# Fitting a nanobody to a PqqD family chaperone

The site on this PqqD family peptide modification chaperone from Vallitalea posed a mixed chemical problem. Acidic side chains, amides and exposed backbone lay beside a tryptophan and several aliphatic residues, across both helices and loops. A binder had to cover the greasy parts without leaving the polar groups short of partners.

Target sequence, possibly a single domain of the protein: MDKNLVPEVKTINWKGEGDYAVVNNNFEKLLLNKSVKLVLELINGINTIDDINNILINEYKDTDEPHYIEEIVEESIQLLIDNNIINMKEDEIDGWLQYE

Starting nanobody (VHH), 126 residues: DVQLVESGGGLVQAGGSLRVSCAASGRTLSTFIMGWFRQAPGKEREFVAAIRWSSGSTYYADSVKGRFTISRDSAKNTVYLQMNSLKPEDTAVYYCAALELRPNVKRVTLESFDYWGQGTQVTVSS

Residues are numbered sequentially along each chain, without an antibody numbering scheme. All structures and changes in binding described here were predicted by computation, and none was measured.

In the starting model, the binder's Arg52 in CDR2 formed salt bridges with the target's Asp51 and Asp91, while the CDR3 backbone hydrogen-bonded to the target's Asn44. Ile33, Phe47 and Val108 of the binder lay against the target's Trp96 and Leu97 region. Each variant was compared with its parent, the best design at that point, and its changes were dropped unless it became the new parent. Every change was made in the binder.

## Gln105 and Glu114

With glutamine in place of Val105 and glutamate in place of Asp114, both in CDR3, the variant was inferior by the score. Gln105 kept the backbone hydrogen bond to the target's Asn44 and added packing on Ile46, while position 114 had no lasting target contact in either form. These contacts did not explain the decline.

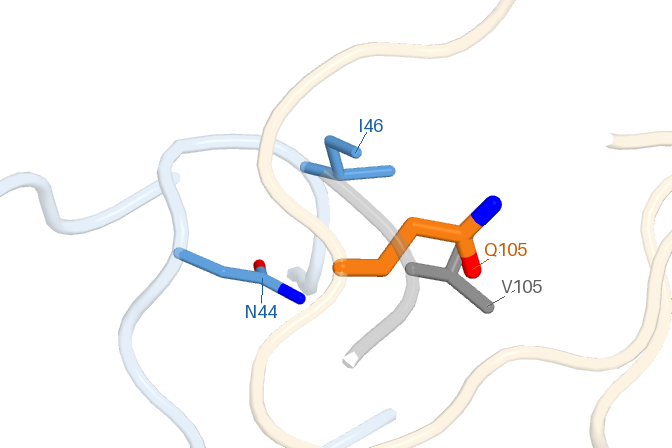
Glutamine in place of Val105 beside the target's Asn44 and Ile46, with the old side chain gray, the new one orange and target residues blue. In every panel, a dashed line is a polar contact in that particular model; a bond that most other predictions lack is treated as absent in the text.

## Trp58 and Leu102

The calculation strongly disfavored tryptophan in place of Thr58 (CDR2) with leucine in place of Arg102 (CDR3). Thr58 had made no consistent target contact, and Arg102 had bonded to the target's Asn44 through its backbone, which leucine could also offer. The variant could not be placed reliably, leaving the cause unclear.

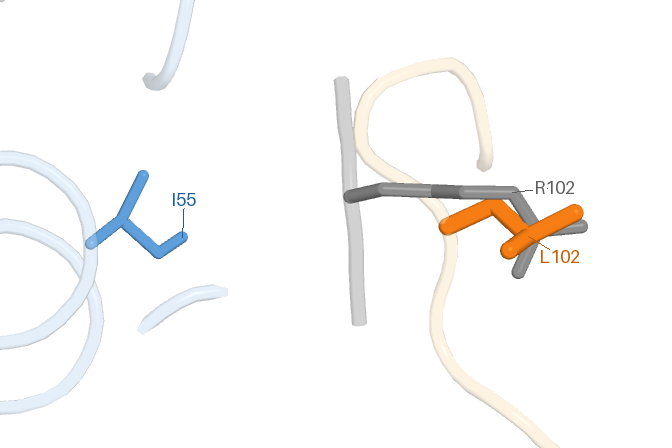
Leucine in place of Arg102, with the target's Ile55.

## Pro52 and Met59

Proline in place of Arg52 and methionine in place of Tyr59, both in CDR2, proved far inferior by the score. Besides its salt bridges, Arg52 had hydrogen-bonded to the backbone of the target's Ile46 and rested on Thr48. Tyr59 had covered the target's Ile93 and Asp94. No dependable complex emerged, plausibly because proline supplied neither charge nor hydrogen-bond donors, although losing the tyrosine may also have mattered.

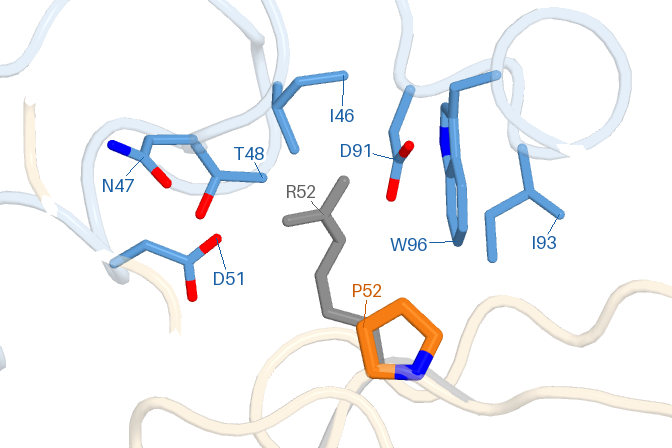
Proline in place of Arg52, overlaid on the parent's pose, with target residues including Ile46, Asp51 and Asp91.

## Ser28 and Gln105

Serine in place of Thr28 (CDR1), together with glutamine in place of Val105, was heavily disfavored by the calculation. Thr28 had no persistent hold on the target, and Val105 had reached the target's Asn44 through its backbone. The binding mode became uncertain, which the old contacts did not account for.

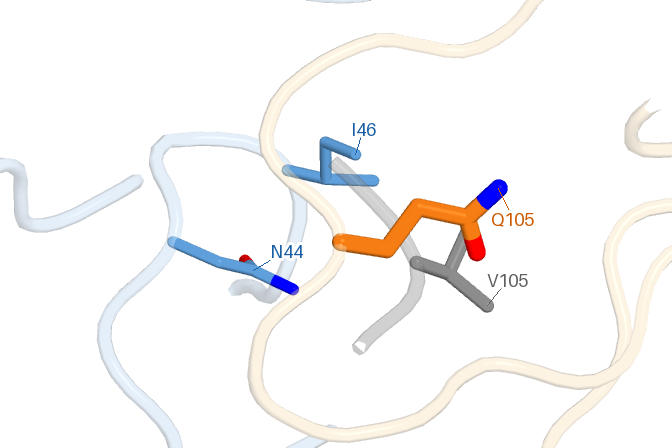
Glutamine in place of Val105, near the target's Asn44 and Ile46.

## Pro57 and Ile59

A variant with proline in place of Ser57 and isoleucine in place of Tyr59 was much inferior by the score. Ser57 had only grazed the target's Asp91, while Tyr59 had lain across Ile93 and Asp94. The model found no convincing arrangement. Proline may have distorted CDR2, or isoleucine may have lacked the ring's reach.

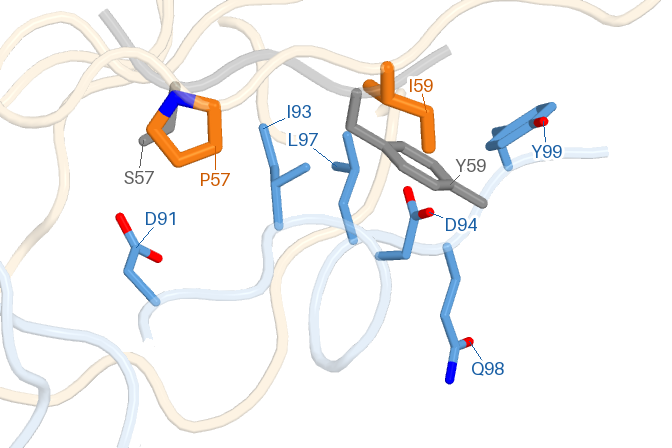
Isoleucine in place of Tyr59 and proline in place of Ser57, with target residues including Asp91, Ile93 and Asp94.

## Ser101 and Phe105

Serine in place of Leu101 and phenylalanine in place of Val105 were sharply disfavored by the calculation. In the parent, these CDR3 positions had respectively packed against the target's Asp51 and bonded to Asn44. Shrinking one or enlarging the other could have upset the loop's fit, but the predicted complex was too uncertain to tell.

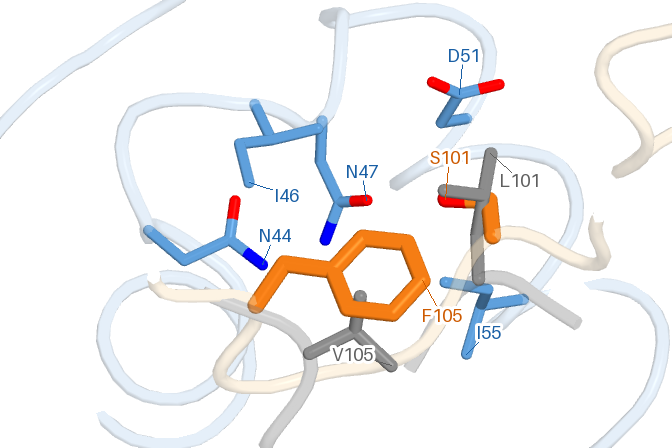
Serine in place of Leu101 and phenylalanine in place of Val105, with target residues including Asn44, Ile46 and Asp51.

## Arg30 and Thr108

By the score, arginine in place of Ser30 (CDR1) with threonine in place of Val108 (CDR3) was inferior. Arg30 packed on and hydrogen-bonded to the target's Asn54, which serine had only brushed. Val108 had nestled against the target's Ile46, Trp96 and Leu97, whereas Thr108 hydrogen-bonded to the backbone of Trp96 and Gln98, and the binder shifted position. The new bonds may not have repaid the lost nonpolar packing.

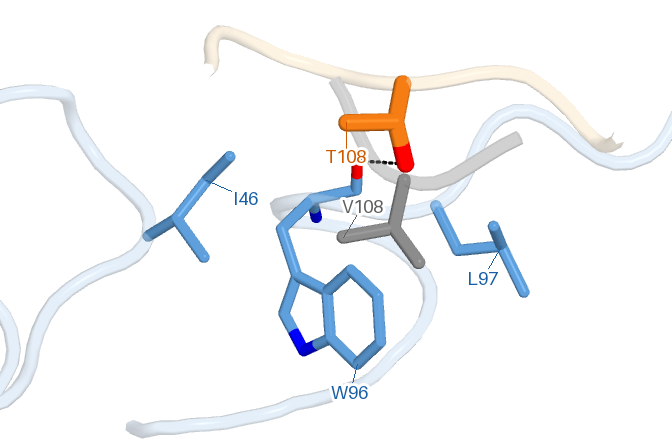
Threonine in place of Val108, with the target's Ile46, Trp96 and Leu97.

## Asn59 and Trp108

Asparagine in place of Tyr59, paired with tryptophan in place of Val108, was inferior by the score, and by a wide margin. No trustworthy pose resulted. Asparagine offered less surface to the target's Ile93, and an indole may have been too large for valine's space among Ile46, Trp96 and Leu97.

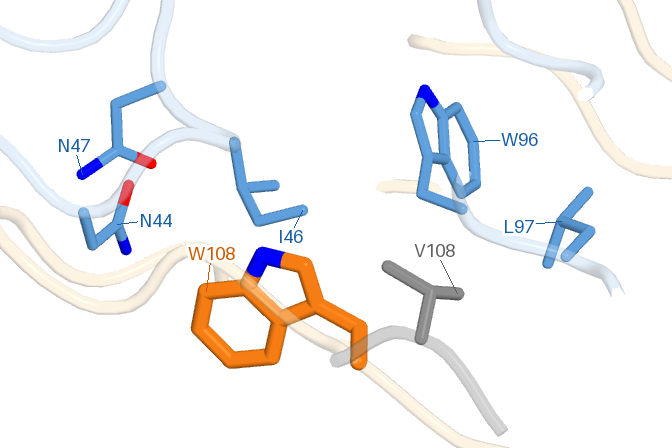
Tryptophan in place of Val108, overlaid on the parent's pose, with target residues including Ile46, Trp96 and Leu97.

## Thr55 and Glu59

The calculation greatly disfavored threonine in place of Ser55 (CDR2) combined with glutamate in place of Tyr59, and gave no reliable complex. Ser55 had merely skimmed the target's Asn4. Glutamate seemed the likelier cause, since it removed the ring from the target's Ile93 and brought negative charge toward an already acidic loop.

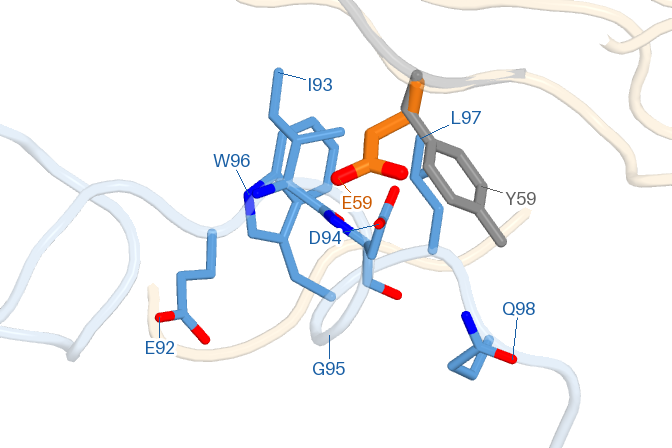
Glutamate in place of Tyr59, overlaid on the parent's pose, with target residues including Glu92, Ile93 and Asp94.

## Tyr58 and Phe101

With tyrosine in place of Thr58 and phenylalanine in place of Leu101, the design was far inferior by the score. Of the old residues, only Leu101 had steadily touched the target, at Asp51. A rigid ring may have fitted there less easily, but the pose was unresolved and neither change could be singled out.

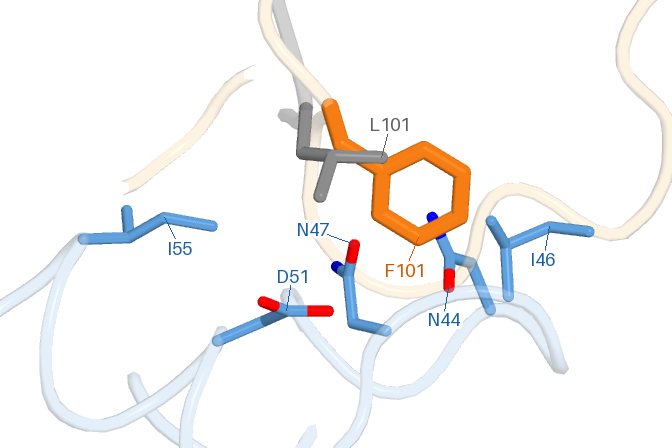
Phenylalanine in place of Leu101, overlaid on the parent's pose, with target residues including Asn47, Asp51 and Ile55.

## Lys102 and Gln105

Lysine in place of Arg102 and glutamine in place of Val105 were strongly disfavored by the calculation. Both old residues had bonded to the target's Asn44 through backbone atoms, and lysine preserved the charge. Nothing in those contacts explained why the model no longer settled on a pose.

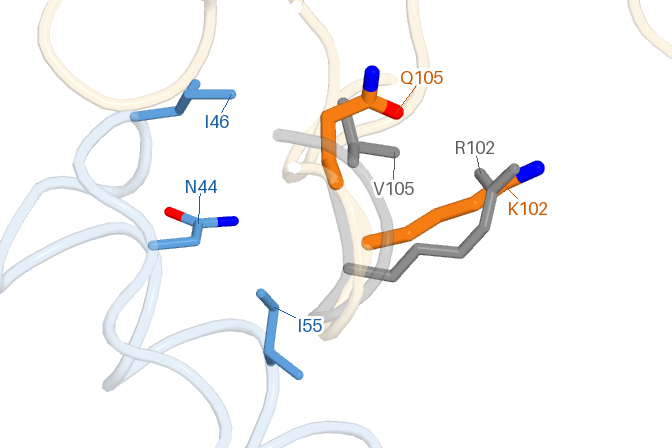
Glutamine in place of Val105 and lysine in place of Arg102, with the target's Asn44, Ile46 and Ile55.

## Tyr30 and Tyr52

Tyrosine in place of both Ser30 and Arg52 made the design much inferior by the score, with no credible placement on the target. Ser30 had made only glancing contacts. Losing Arg52 was the more probable cause, because a neutral phenol could not form salt bridges with the target's Asp51 and Asp91.

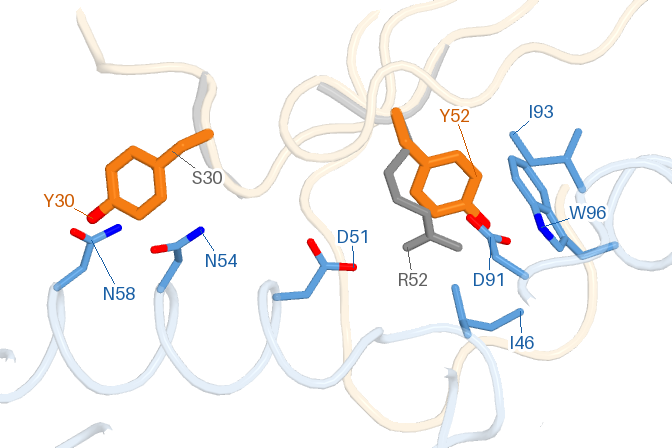
Tyrosine in place of Arg52 and Ser30, overlaid on the parent's pose, with target residues including Asp51, Asn54 and Asp91.

## Leu105 and Ile108

Leucine in place of Val105 and isoleucine in place of Val108 were favored by the calculation, and this variant became the parent. Leu105 retained the backbone bond to the target's Asn44 and reached Ile46. Ile108 stayed on the target's Ile46 and Trp96, though not Leu97 in this model, and the binder's Tyr59 gained packing on Trp96. Slightly larger aliphatic side chains probably covered this nonpolar patch more fully, but their separate contributions were unknown.

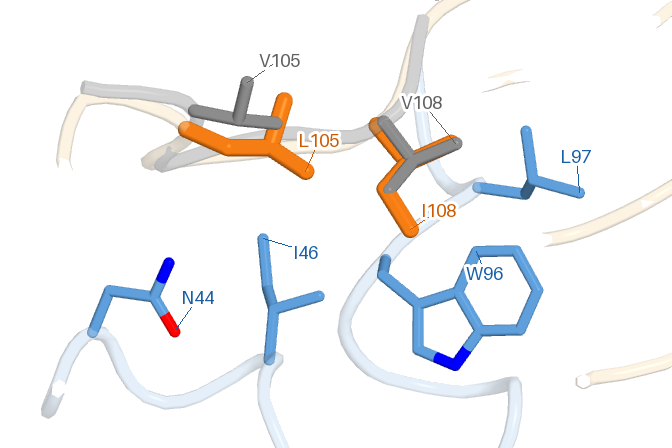
Isoleucine in place of Val108 and leucine in place of Val105, with the target's Asn44, Ile46, Trp96 and Leu97.

## Phe59 and Lys107

Phenylalanine in place of Tyr59 and lysine in place of Arg107 (CDR3) left the score about level, so the parent was retained. Phe59 gave up the hydrogen bond that tyrosine now made to the target's Asp91, but still packed on Asp91, Ile93 and Trp96 and added Glu92. Position 107 remained peripheral. The ring therefore appeared to matter more than its hydroxyl.

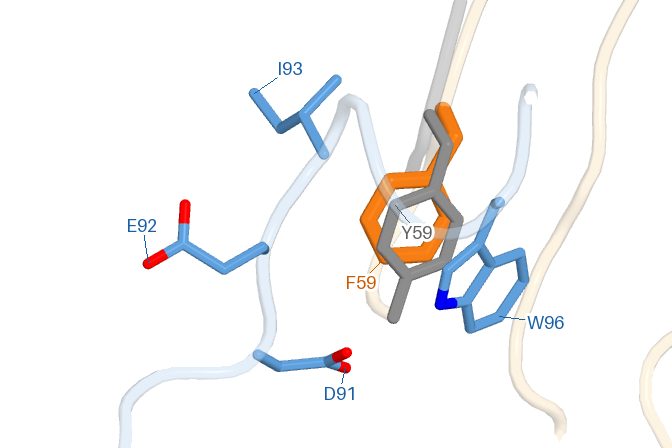
Phenylalanine in place of Tyr59, with the target's Asp91, Glu92, Ile93 and Trp96.

## Lys30 and Gly103

The variant carrying lysine in place of Ser30 and glycine in place of Pro103 (CDR3) was superior by the score, and both changes were carried forward. Lys30 turned a marginal contact with the target's Asn54 into packing. Gly103 lost proline's packing on the target's Leu42, but the binder's neighboring Arg102 gained a backbone hydrogen bond to the target's Asn47. Glycine may have freed the loop to make that bond, though either change could have produced the gain.

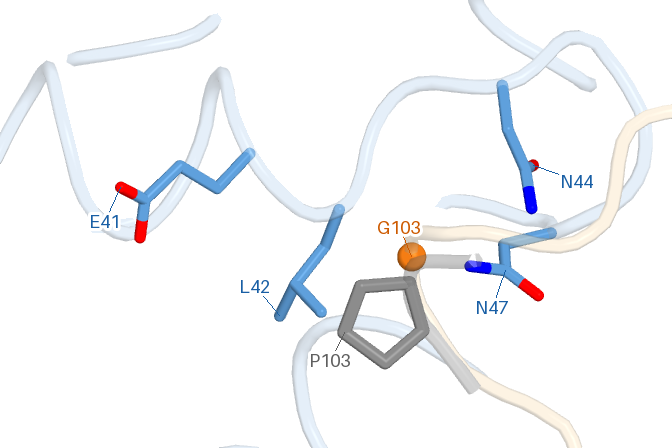
Glycine in place of Pro103, with the target's Glu41, Leu42, Asn44 and Asn47.

## Leu54 and Gln105

The calculation had no clear preference between the parent and a variant with leucine in place of Ser54 (CDR2) and glutamine in place of Leu105. Leu54 traded serine's hydrogen bond to the target's Asp51 for packing on Asp50 and Asn54, while the binder's Lys30 lost its packing on Asn54. Gln105 kept the backbone bond to the target's Asn44. Gains and losses may have cancelled, and glutamine at 105 was apparently tolerable in this setting. The parent stayed.

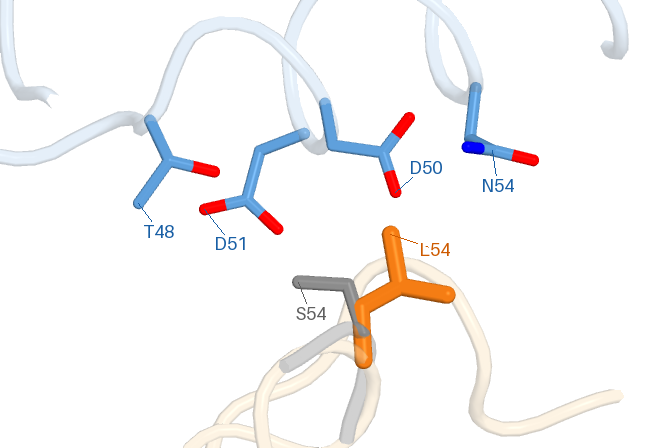
Leucine in place of Ser54, with the target's Thr48, Asp50, Asp51 and Asn54.

## Arg55 and Glu106

Arginine in place of Ser55, with glutamate in place of Lys106 (CDR3), was far inferior by the score. Arg55 hydrogen-bonded to the target's Asn4 and packed on Asp50, and position 106 still only brushed Ile46. However, the backbone bond from the binder's Arg102 to the target's Asn47 disappeared. That loss, or the charge reversal near an acidic target, may have outweighed the added contacts.

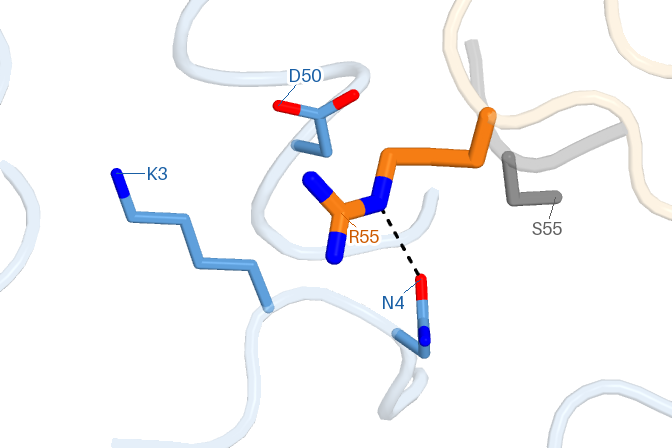
Arginine in place of Ser55, with the target's Lys3, Asn4 and Asp50.

## The final design

The best design carried lysine in place of Ser30, glycine in place of Pro103, leucine in place of Val105 and isoleucine in place of Val108. It was far superior to the start by the score, and its interface was predicted with confidence.

Final sequence: DVQLVESGGGLVQAGGSLRVSCAASGRTLKTFIMGWFRQAPGKEREFVAAIRWSSGSTYYADSVKGRFTISRDSAKNTVYLQMNSLKPEDTAVYYCAALELRGNLKRITLESFDYWGQGTQVTVSS

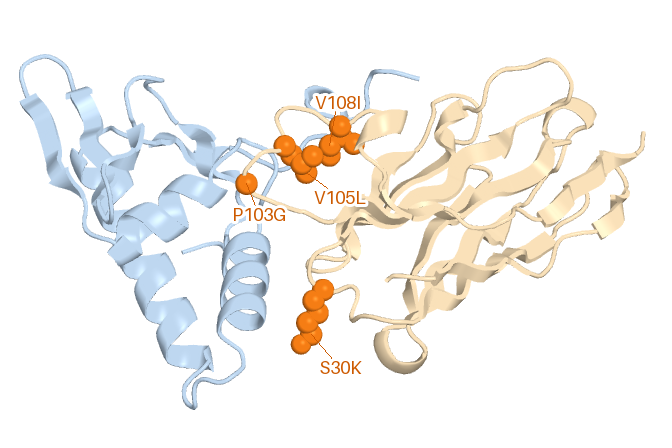
The final complex, with the target pale blue, the binder pale orange and side chains differing from the start as orange spheres.

## What the predictions favored at this site

The predictions favored keeping arginine at binder position 52, between the target's Asp51 and Asp91, and an aromatic ring at 59, over Ile93 and Trp96. The target's Ile46, Trp96 and Leu97 suited a medium aliphatic side chain at 108, with Ile108 touching all of them in the final model. The binder's Ile33 and Phe47, never varied, completed that packing.

In CDR3, the favored arrangement kept Leu101 against the target's Asp51 and offered the backbone of Arg102 and Leu105 to the target's Asn44, with Arg102 also reaching Asn47. Gly103 and Lys30, the latter resting on the target's Asn54, were favored as a pair. Position 54 appeared to accept either serine or leucine.

Because changes came in pairs, the warnings were inferences. The predictions argued against removing Arg52, losing the ring at 59, replacing Leu101 or Arg102, putting a polar or very bulky residue at 108, and adding negative charge near the interface. They also gave little reason to add peripheral hydrogen bonds at the expense of nonpolar packing or the CDR3 backbone contacts.